# Designing a nanobody against a DUF1653 domain-containing protein

The target is a DUF1653 domain-containing protein from the TACK group.

Target sequence: MTEDKFKNEKIKLTPETGFNLVGMDYFAEPGNQLYLVEHFEMYQDALNAKKDRKNPDEYFVLYKGTGEEFFCR

Starting nanobody, numbered sequentially along the chain: QVQLQESGGGSVQAGGSLRLSCVASGSTSGIKLMDWYRQAPGKQRELVAGIKRDGTTKYGDFVKGRFTISRDNAKNTVYLQMDSLKPEDTAVYYCAARVLSGLIYLETYWGHGTQVTVSS

The two are predicted to dock like this:
């Protein structure tokens, strides 16, 4: 149930092309914890934006992989 | 895979203080947030306080500076210092831990709860 709600959030925030930097608000309830920060055309730009955050481990780069959603640090 | 053990609950007169503790054990390296919730009979469970790994805190609106959450990183323990207690603070207080899964979702683990009773 909780896992399903997070899966839906990931699907909504995974872009058809390029890369989305997505944040996680750990205080929010399941289903409302992920939010879009910014869309990038280049992976390295998304990764650099994540690294520049105060708490980089609370941000994820989502992109459309071969058949599956992926995220990077 | 995370176990939580609350302690420090009990009975106290209004205006008094209590300090709750919650010790996390098991696979604790993935814990991103630890919180306290409370539930009084006939009421919904409500957030009391939460603390992230980096020390960032959040408090329920009713706290109004009366409670302080803190953590001891070396002991995987969080504390809730409760001062100026009121009868309306009477509830079961639950510790919770939020653990990030590798598939970008949070698992929530709950403690058993500890009773706090504040007499007028």
């Amino acid at each position: 149930m909780t896992e399903d709600k997070f899966k839906n959030e990931k699907i909504k925030l995974t872009p058809e092309t390029g890369f989305n930097l997505v944040g996680m608000d750990y205080f929010a309830e399941p289903g409302n914890q992920l939010y879009l920060v910014e869309h990038f055309e280049m992976y390295q730009d998304a990764l650099n934006a994540k690294k520049d955050r105060k708490n980089p481990d609370e941000y994820f780069v989502l992109y459309k992989g071969t058949g599956e959603e992926f995220f990077c640090r | 895979q995370v176990q939580l053990q609350e302690s420090g609950g009990g009975s106290v007169q209004a205006g008094g203080s209590l300090r709750l503790s919650c010790v996390a054990s098991g696979s604790t390296s993935g814990i991103k947030l630890m919180d306290w919730y409370r539930q009084a009979p006939g009421k919904q469970r409500e957030l009391v306080a939460g603390i992230k790994r980096d020390g960032t805190t959040k408090y329920g609106d009713f706290v109004k500076g009366r409670f302080t959450i803190s953590r001891d990183n070396a002991k995987n323990t969080v504390y809730l210092q409760m001062d100026s207690l009121k009868p309306e603070d009477t509830a079961v207080y639950y510790c919770a831990a939020r653990v990030l899964s590798g598939l970008i979702y949070l698992e929530t683990y709950w403690g058993h709860g500890t009773q706090v009773t504040v007499s007028s």

All structures here are predicted, and every binding outcome is computed from their interfaces rather than measured.

## CDR1 and the CDR3 loop

Q: Nanobody K32 packs against target Y26, L33 against target Y26 and F27, and L103 makes a backbone hydrogen bond to target K10. What do K32P, L33Q and L103P do together?

A: They are predicted to destabilize the complex, and the starting design stays. The candidate has no reliable pose. Glutamine may suit the aromatic pair less well than leucine, and the prolines may distort their loops.

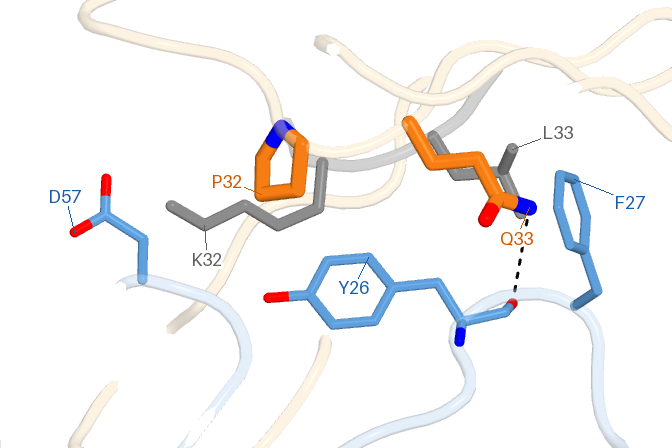
Nanobody changes L33Q and K32P beside target Y26, F27 and D57, with old side chains gray, new ones orange and target residues blue. Dashes in these pictures mark polar contacts in a single prediction; the discussion ignores those that don't recur across predictions.

Q: Nanobody G102 grazes target F71, while I104 rests on target K10, F60 and F71. How do G102P and I104F fare?

A: Predicted affinity increases, and this becomes the best design so far. F104 packs against target F60 and C72, while P102 makes no lasting contact. The ring may fill this hydrophobic site better, and proline may stiffen the loop, but their contributions cannot be separated.

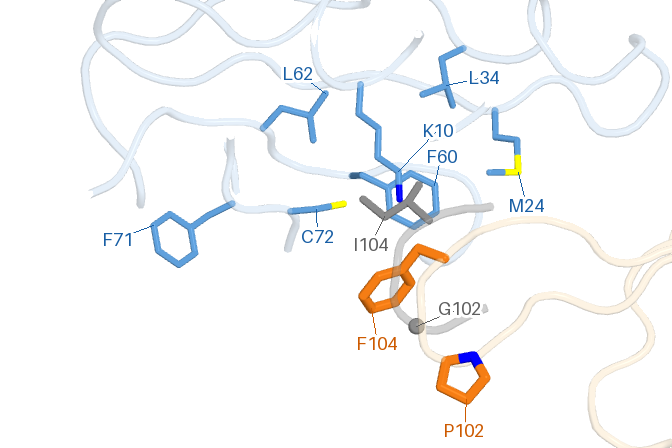
I104F and G102P, with target residues including F60, F71 and C72.

Q: Next come G50W, Y105F and L106M. G50 brushes target F27, Y105 lies against target E3 and F6, and L106 against target M24 and Y26. What follows?

A: The predicted effect is strongly negative, so all three are dropped. No convincing pose emerges. Tryptophan may not fit where glycine sat, or flexible methionine may pack less snugly than leucine.

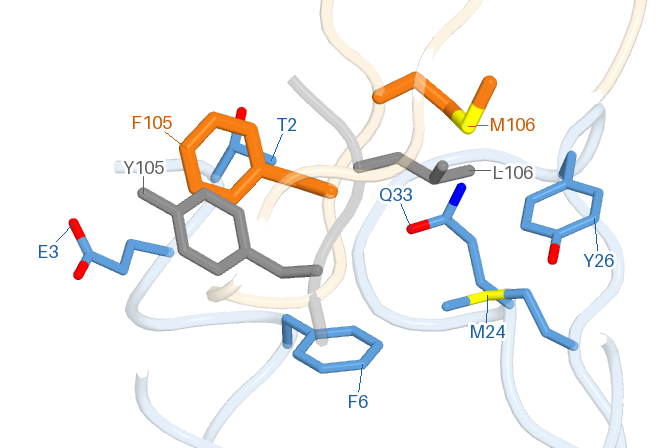
L106M and Y105F near target E3, F6, M24 and Y26.

Q: K32 now touches target Y26 and forms a salt bridge with target D57. L33 covers target Y26 and F27, and L106 meets target M24 and Y26. What about K32R, L33Q and L106P?

A: Predicted affinity decreases sharply, and the candidate is set aside without a dependable pose. Arginine keeps the charge, so replacing two leucines that pack on the target seems the likelier cost.

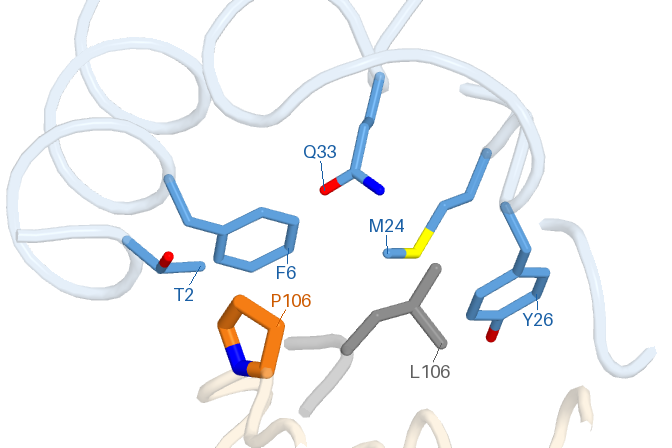
L106P near target F6, M24, Y26 and Q33.

## CDR2 and the target's loops

Q: Nanobody D54 has a salt bridge to target K54 and a hydrogen bond to target N55, while K58 leans on target F27. What is the effect of D54A and K58V?

A: The pair is predicted to destabilize the complex and is not kept. The pose becomes uncertain. Alanine cannot make aspartate's polar contacts, and valine may be too short to reach the ring.

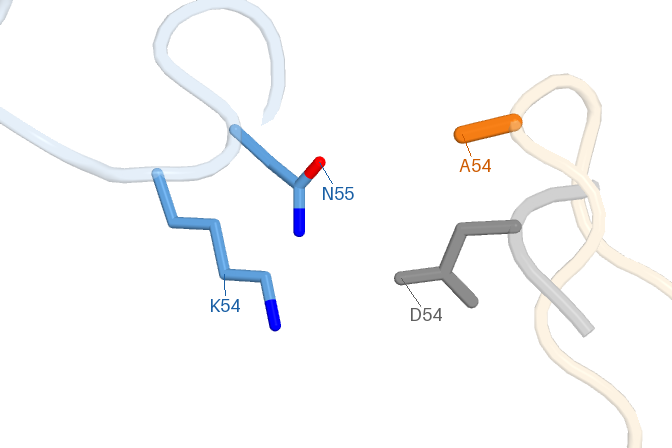
D54A beside target K54 and N55.

Q: In CDR3, R98 only skims target Y26, A28 and Q33, and S101 has no regular partner. How does the complex respond to R98K and S101Y?

A: The predicted effect is positive, giving a new best design so far. K98 hydrogen-bonds to the backbone of target Y26 and A28, perhaps because lysine's compact tip fits among the carbonyls. Y101 makes no consistent contact, though an indirect role is possible. Nanobody Y37 gains packing on target E29 and F104 on target F6, while several contacts disappear, including the K32 salt bridge.

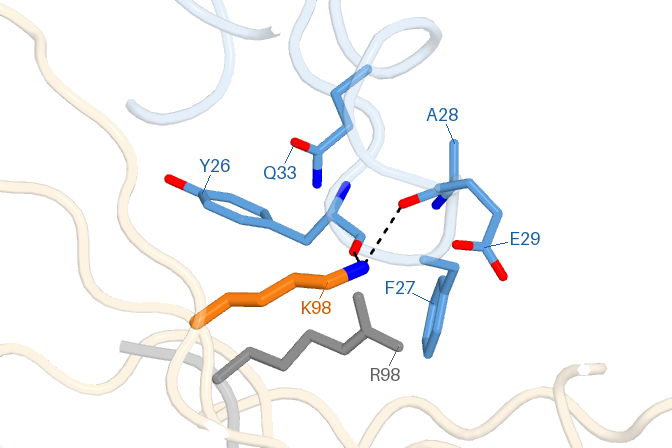
R98K with target Y26, F27, A28, E29 and Q33.

Q: T56 packs on target F27, and K98 holds the backbone of target Y26 and A28. F104 now nestles among target F6, K10, M24, L34, F60, L62 and C72, with a backbone hydrogen bond to K10. What happens with T56G, K98R and F104L?

A: Predicted affinity decreases, so the earlier residues stay. G56 and R98 have no stable contacts. L104 keeps the backbone bond but packs only against target K10, F60 and C72. Poorer filling of the pocket and the lost lysine bonds could both contribute.

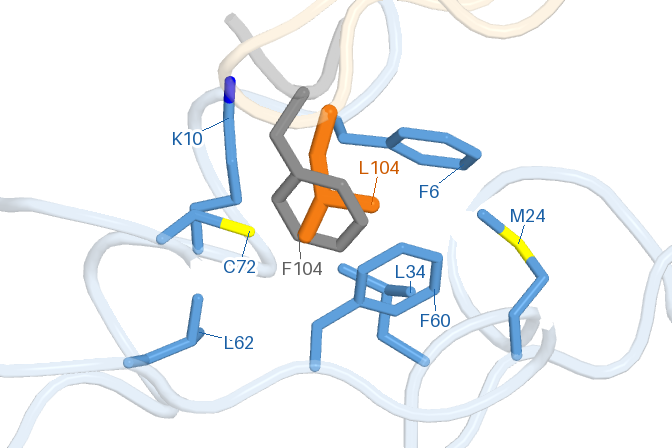
F104L among target F6, K10, M24, L34, F60, L62 and C72.

Q: K52 lies on target F27 and forms a salt bridge with target E58, while Y105 packs against target D4 and F6. What comes of K52R and Y105H?

A: The predicted effect is negative, and neither change is retained. R52 preserves both of lysine's interactions, whereas H105 only brushes target F6. That lost packing might matter, though the pair leaves the cause open.

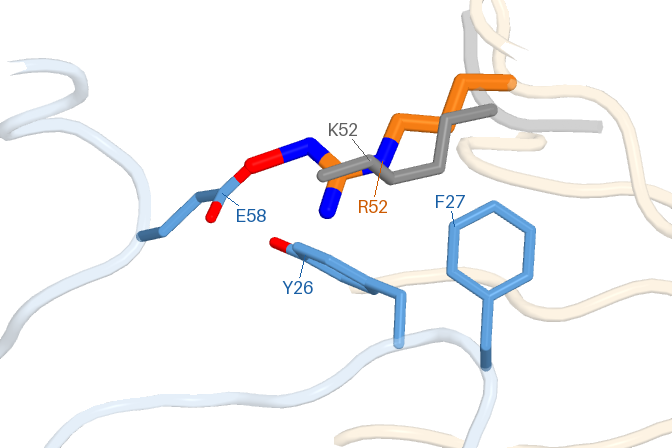
K52R near target Y26, F27 and E58.

## The edges of the interface

Q: Nanobody M34 has no persistent target contact, and L103 just reaches target K10. How do M34R and L103G perform?

A: They are predicted to destabilize the complex greatly, leaving the best design so far unchanged. R34 finds no partner, and G103 makes a backbone hydrogen bond to target K10. Elsewhere, K98 loses its bonds to the target backbone and Y37 leaves target E29, suggesting that the binder has shifted.

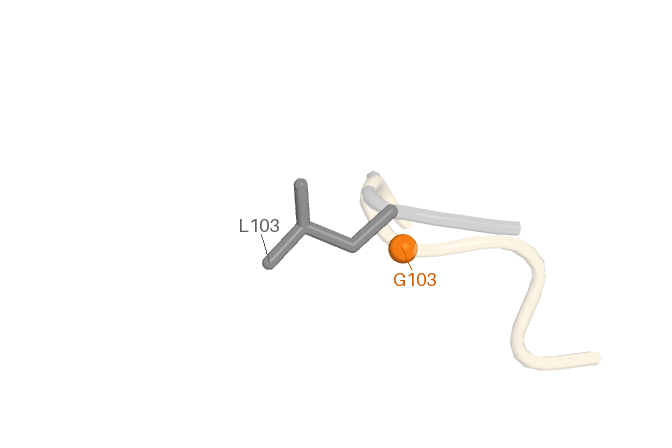
L103G, with no target residue close enough to be drawn.

Q: K58 sits against target F27, and Y105 against target D4 and F6. What do K58H and Y105N bring?

A: Predicted affinity decreases, and the pair is discarded. H58 still packs on the ring, but N105 only grazes target D4, F6 and K10. A small polar side chain may be a poor neighbour for target F6, though histidine could share the cost.

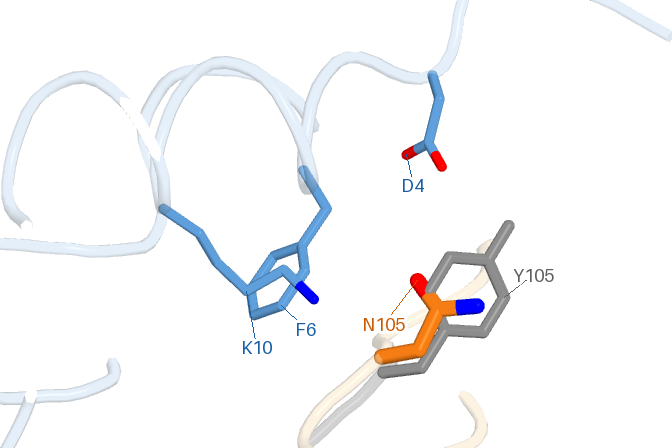
Y105N near target D4, F6 and K10.

Q: I51 lightly touches target F27, K52 engages target F27 and E58, and T108 brushes target P30. What results from I51V, K52R and T108I?

A: A large negative effect is predicted, and the candidate goes no further. It has no trustworthy pose, so contacts cannot explain the loss. K52R has now appeared in two losing candidates, though never alone.

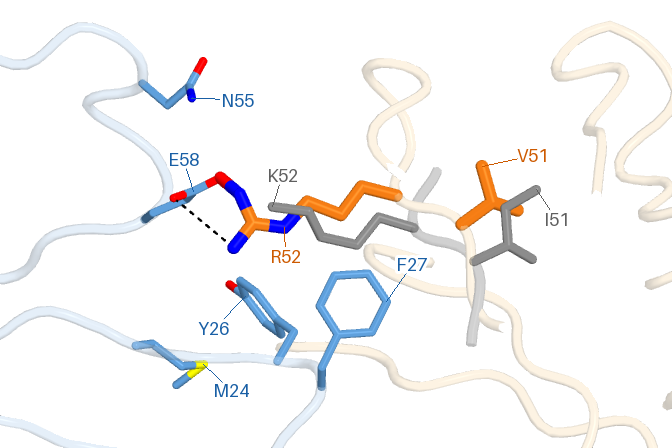
K52R and I51V with target M24, Y26, F27, N55 and E58.

## Around target F27, F60 and F6

Q: K52 contacts target F27 and pairs with target E58, while L100 packs on target F60. How do the aromatic replacements K52W and L100F fare?

A: Predicted affinity decreases steeply, and both are rejected. The candidate settles into no clear pose. Tryptophan cannot form the salt bridge, and either ring could crowd its site.

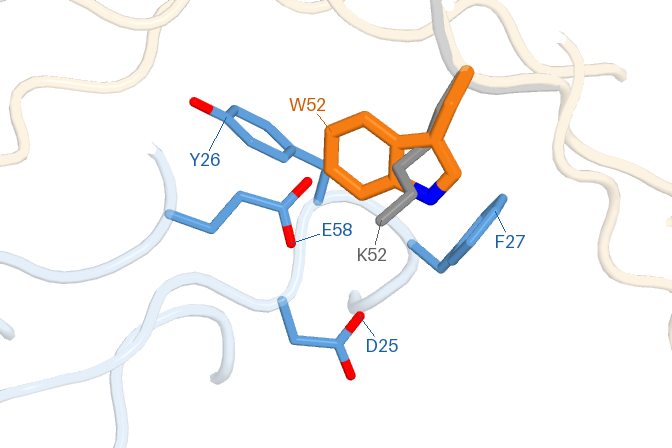
K52W near target D25, Y26, F27 and E58, with the variant laid onto the earlier design's pose.

Q: F104 fills the pocket around target F60, and L106 contacts target F6, M24, Y26 and Q33. What is predicted for F104E and L106F?

A: They are predicted to destabilize the complex severely and are left behind. No reliable pose remains. Burying glutamate among hydrophobic residues is probably costly, and phenylalanine may be too bulky at 106.

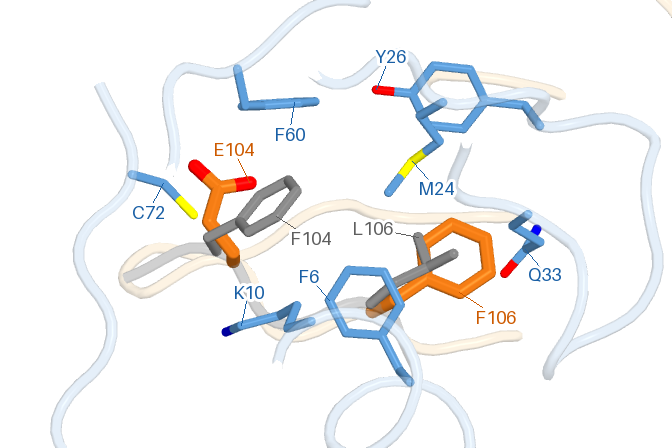
F104E and L106F among target F6, K10, M24, Y26, Q33, F60 and C72.

Q: M34R and L103G return, now with Y105V. M34 has no regular contact, L103 grazes target K10, and Y105 packs on target D4 and F6. What happens?

A: Predicted affinity increases, and all three join the best design so far. R34 remains without a partner, G103 skims target K10 and F70, and V105 only brushes target F6. Valine alone distinguishes this candidate from the earlier pair, so it makes the difference in this background. The contacts do not explain why, but tyrosine's packing is evidently dispensable here.

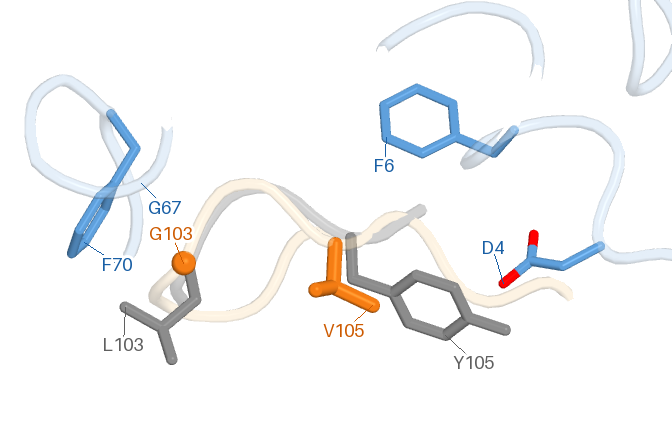
Y105V and L103G with target D4, F6, G67 and F70.

Q: L33 packs against target Y26 and F27, and L106 against target F6, M24 and Y26. What do L33I and L106I do?

A: The predicted effect is heavily negative, so both leucines stay. The pose is no longer well defined. Isoleucine is similarly hydrophobic but branches nearer the backbone, suggesting that shape matters at one or both sites.

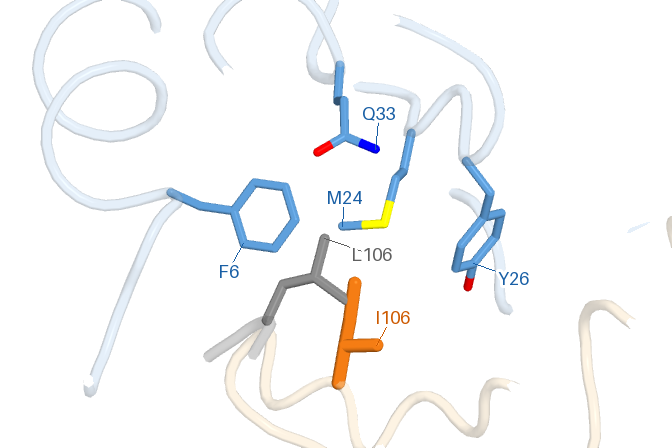
L106I beside target F6, M24, Y26 and Q33.

## The end of CDR3 and its neighbours

Q: R53 and T108 currently lack steady target contacts, and T56 just touches target F27. How do R53S, T56I and T108I affect the complex?

A: They are predicted to stabilize it and are carried forward. I108 packs on target T2 and P30, while S53 and I56 add no direct contacts. K52 gains packing on target Y26 and K98 a hydrogen bond to target Q33, although E107 approaches the like-charged target E3. The added packing plausibly helps, but T108I also appeared in a losing candidate, so context may matter.

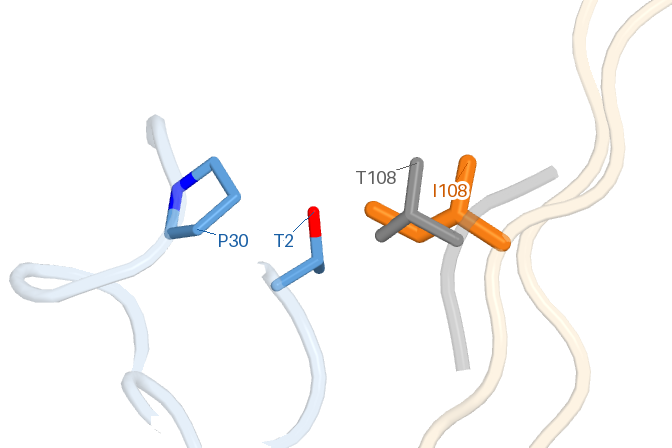
T108I beside target T2 and P30.

Q: L100 rests on target F60, and L106 on target F6, M24 and Y26. What follows from L100I and L106P?

A: Predicted affinity decreases markedly, and the best design so far stands. No credible pose is found. Proline shortens the reach at 106 and restricts the backbone, while isoleucine may fit less well at 100.

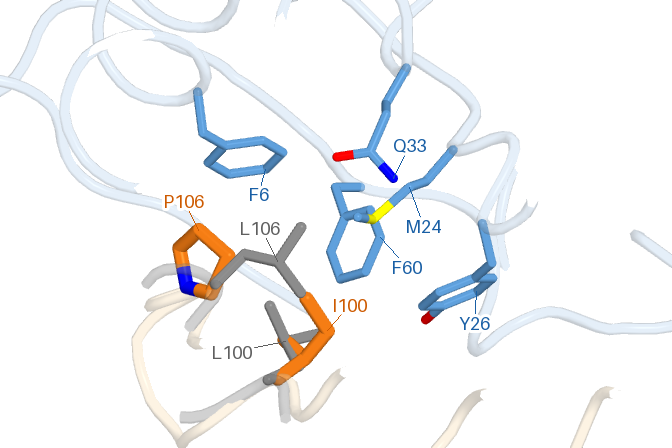
L106P and L100I near target F6, M24, Y26, Q33 and F60.

Q: K52 packs on target Y26 and F27 and pairs with target E58. E107 sits near target E3, and I108 meets target T2 and P30. What about K52F, E107K and I108Y?

A: The predicted effect is strongly negative, and none is adopted. K107 gains a salt bridge to target E3, but F52 merely packs against target Y26, F27 and E58. Y108 trades its packing for a hydrogen bond to target Q33, while K98 loses its bonds to target A28 and Q33. These losses apparently outweigh the new charge pair.

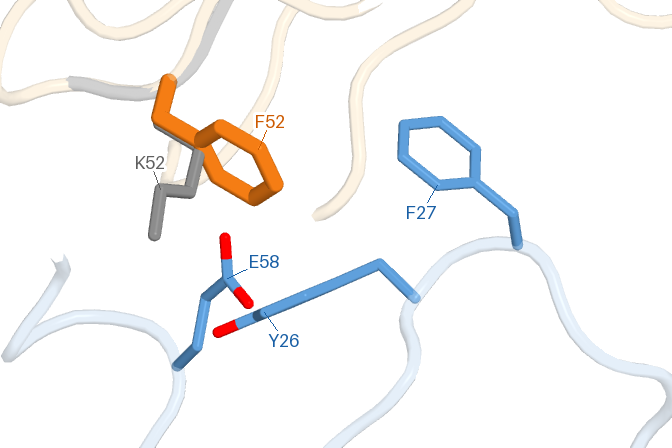
K52F near target Y26, F27 and E58, with the old binder laid onto the new pose.

Q: L100 contacts target F60, L106 contacts target F6, M24 and Y26, and I108 contacts target T2 and P30. How do L100F, L106F and I108L fare?

A: They are predicted to destabilize the complex substantially and are not kept. The pose is again unresolved. Two added rings may overcrowd the surface around F104.

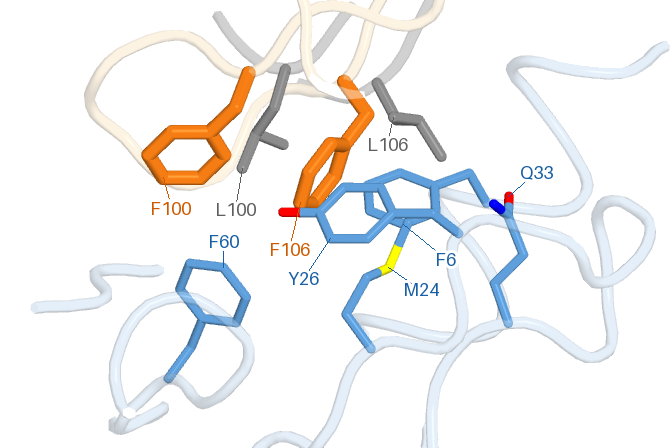
L106F and L100F with target F6, M24, Y26, Q33 and F60.

## What the target wants from a binder

The best design overall carries M34R, R53S, T56I, R98K, S101Y, G102P, L103G, I104F, Y105V and T108I. Its predicted affinity is far above that of the start, and its modelled interface is moderately confident.

Final sequence: QVQLQESGGGSVQAGGSLRLSCVASGSTSGIKLRDWYRQAPGKQRELVAGIKSDGITKYGDFVKGRFTISRDNAKNTVYLQMDSLKPEDTAVYYCAAKVLYPGFVLEIYWGHGTQVTVSS

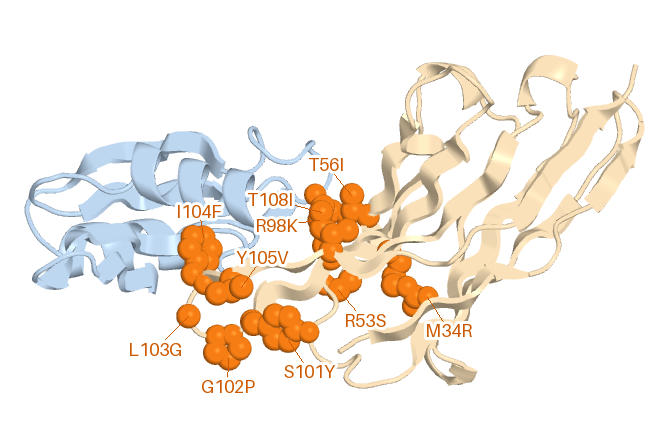
The final complex, with the target pale blue, the nanobody pale orange and side chains that differ from the start as orange spheres.

Because changes came in groups, these preferences are inferences. The predictions favor phenylalanine at nanobody position 104, filling the pocket around target M24, L34, F60 and C72. They favor leucines at 100 and 106 beside it, and isoleucine at 108 against target T2 and P30.

Target Y26 and F27 form the other main patch, covered by nanobody K32, L33, K52 and K58. Lysine is favored at 52 for its salt bridge to target E58, and at 98 for hydrogen bonds to the backbone of target Y26 and A28. Position 105 accepts a small valine alongside R34 and G103.

The predictions argue against a charge at 104, an aromatic ring at 52, and replacing L33, L100 or L106, even with another hydrophobic residue.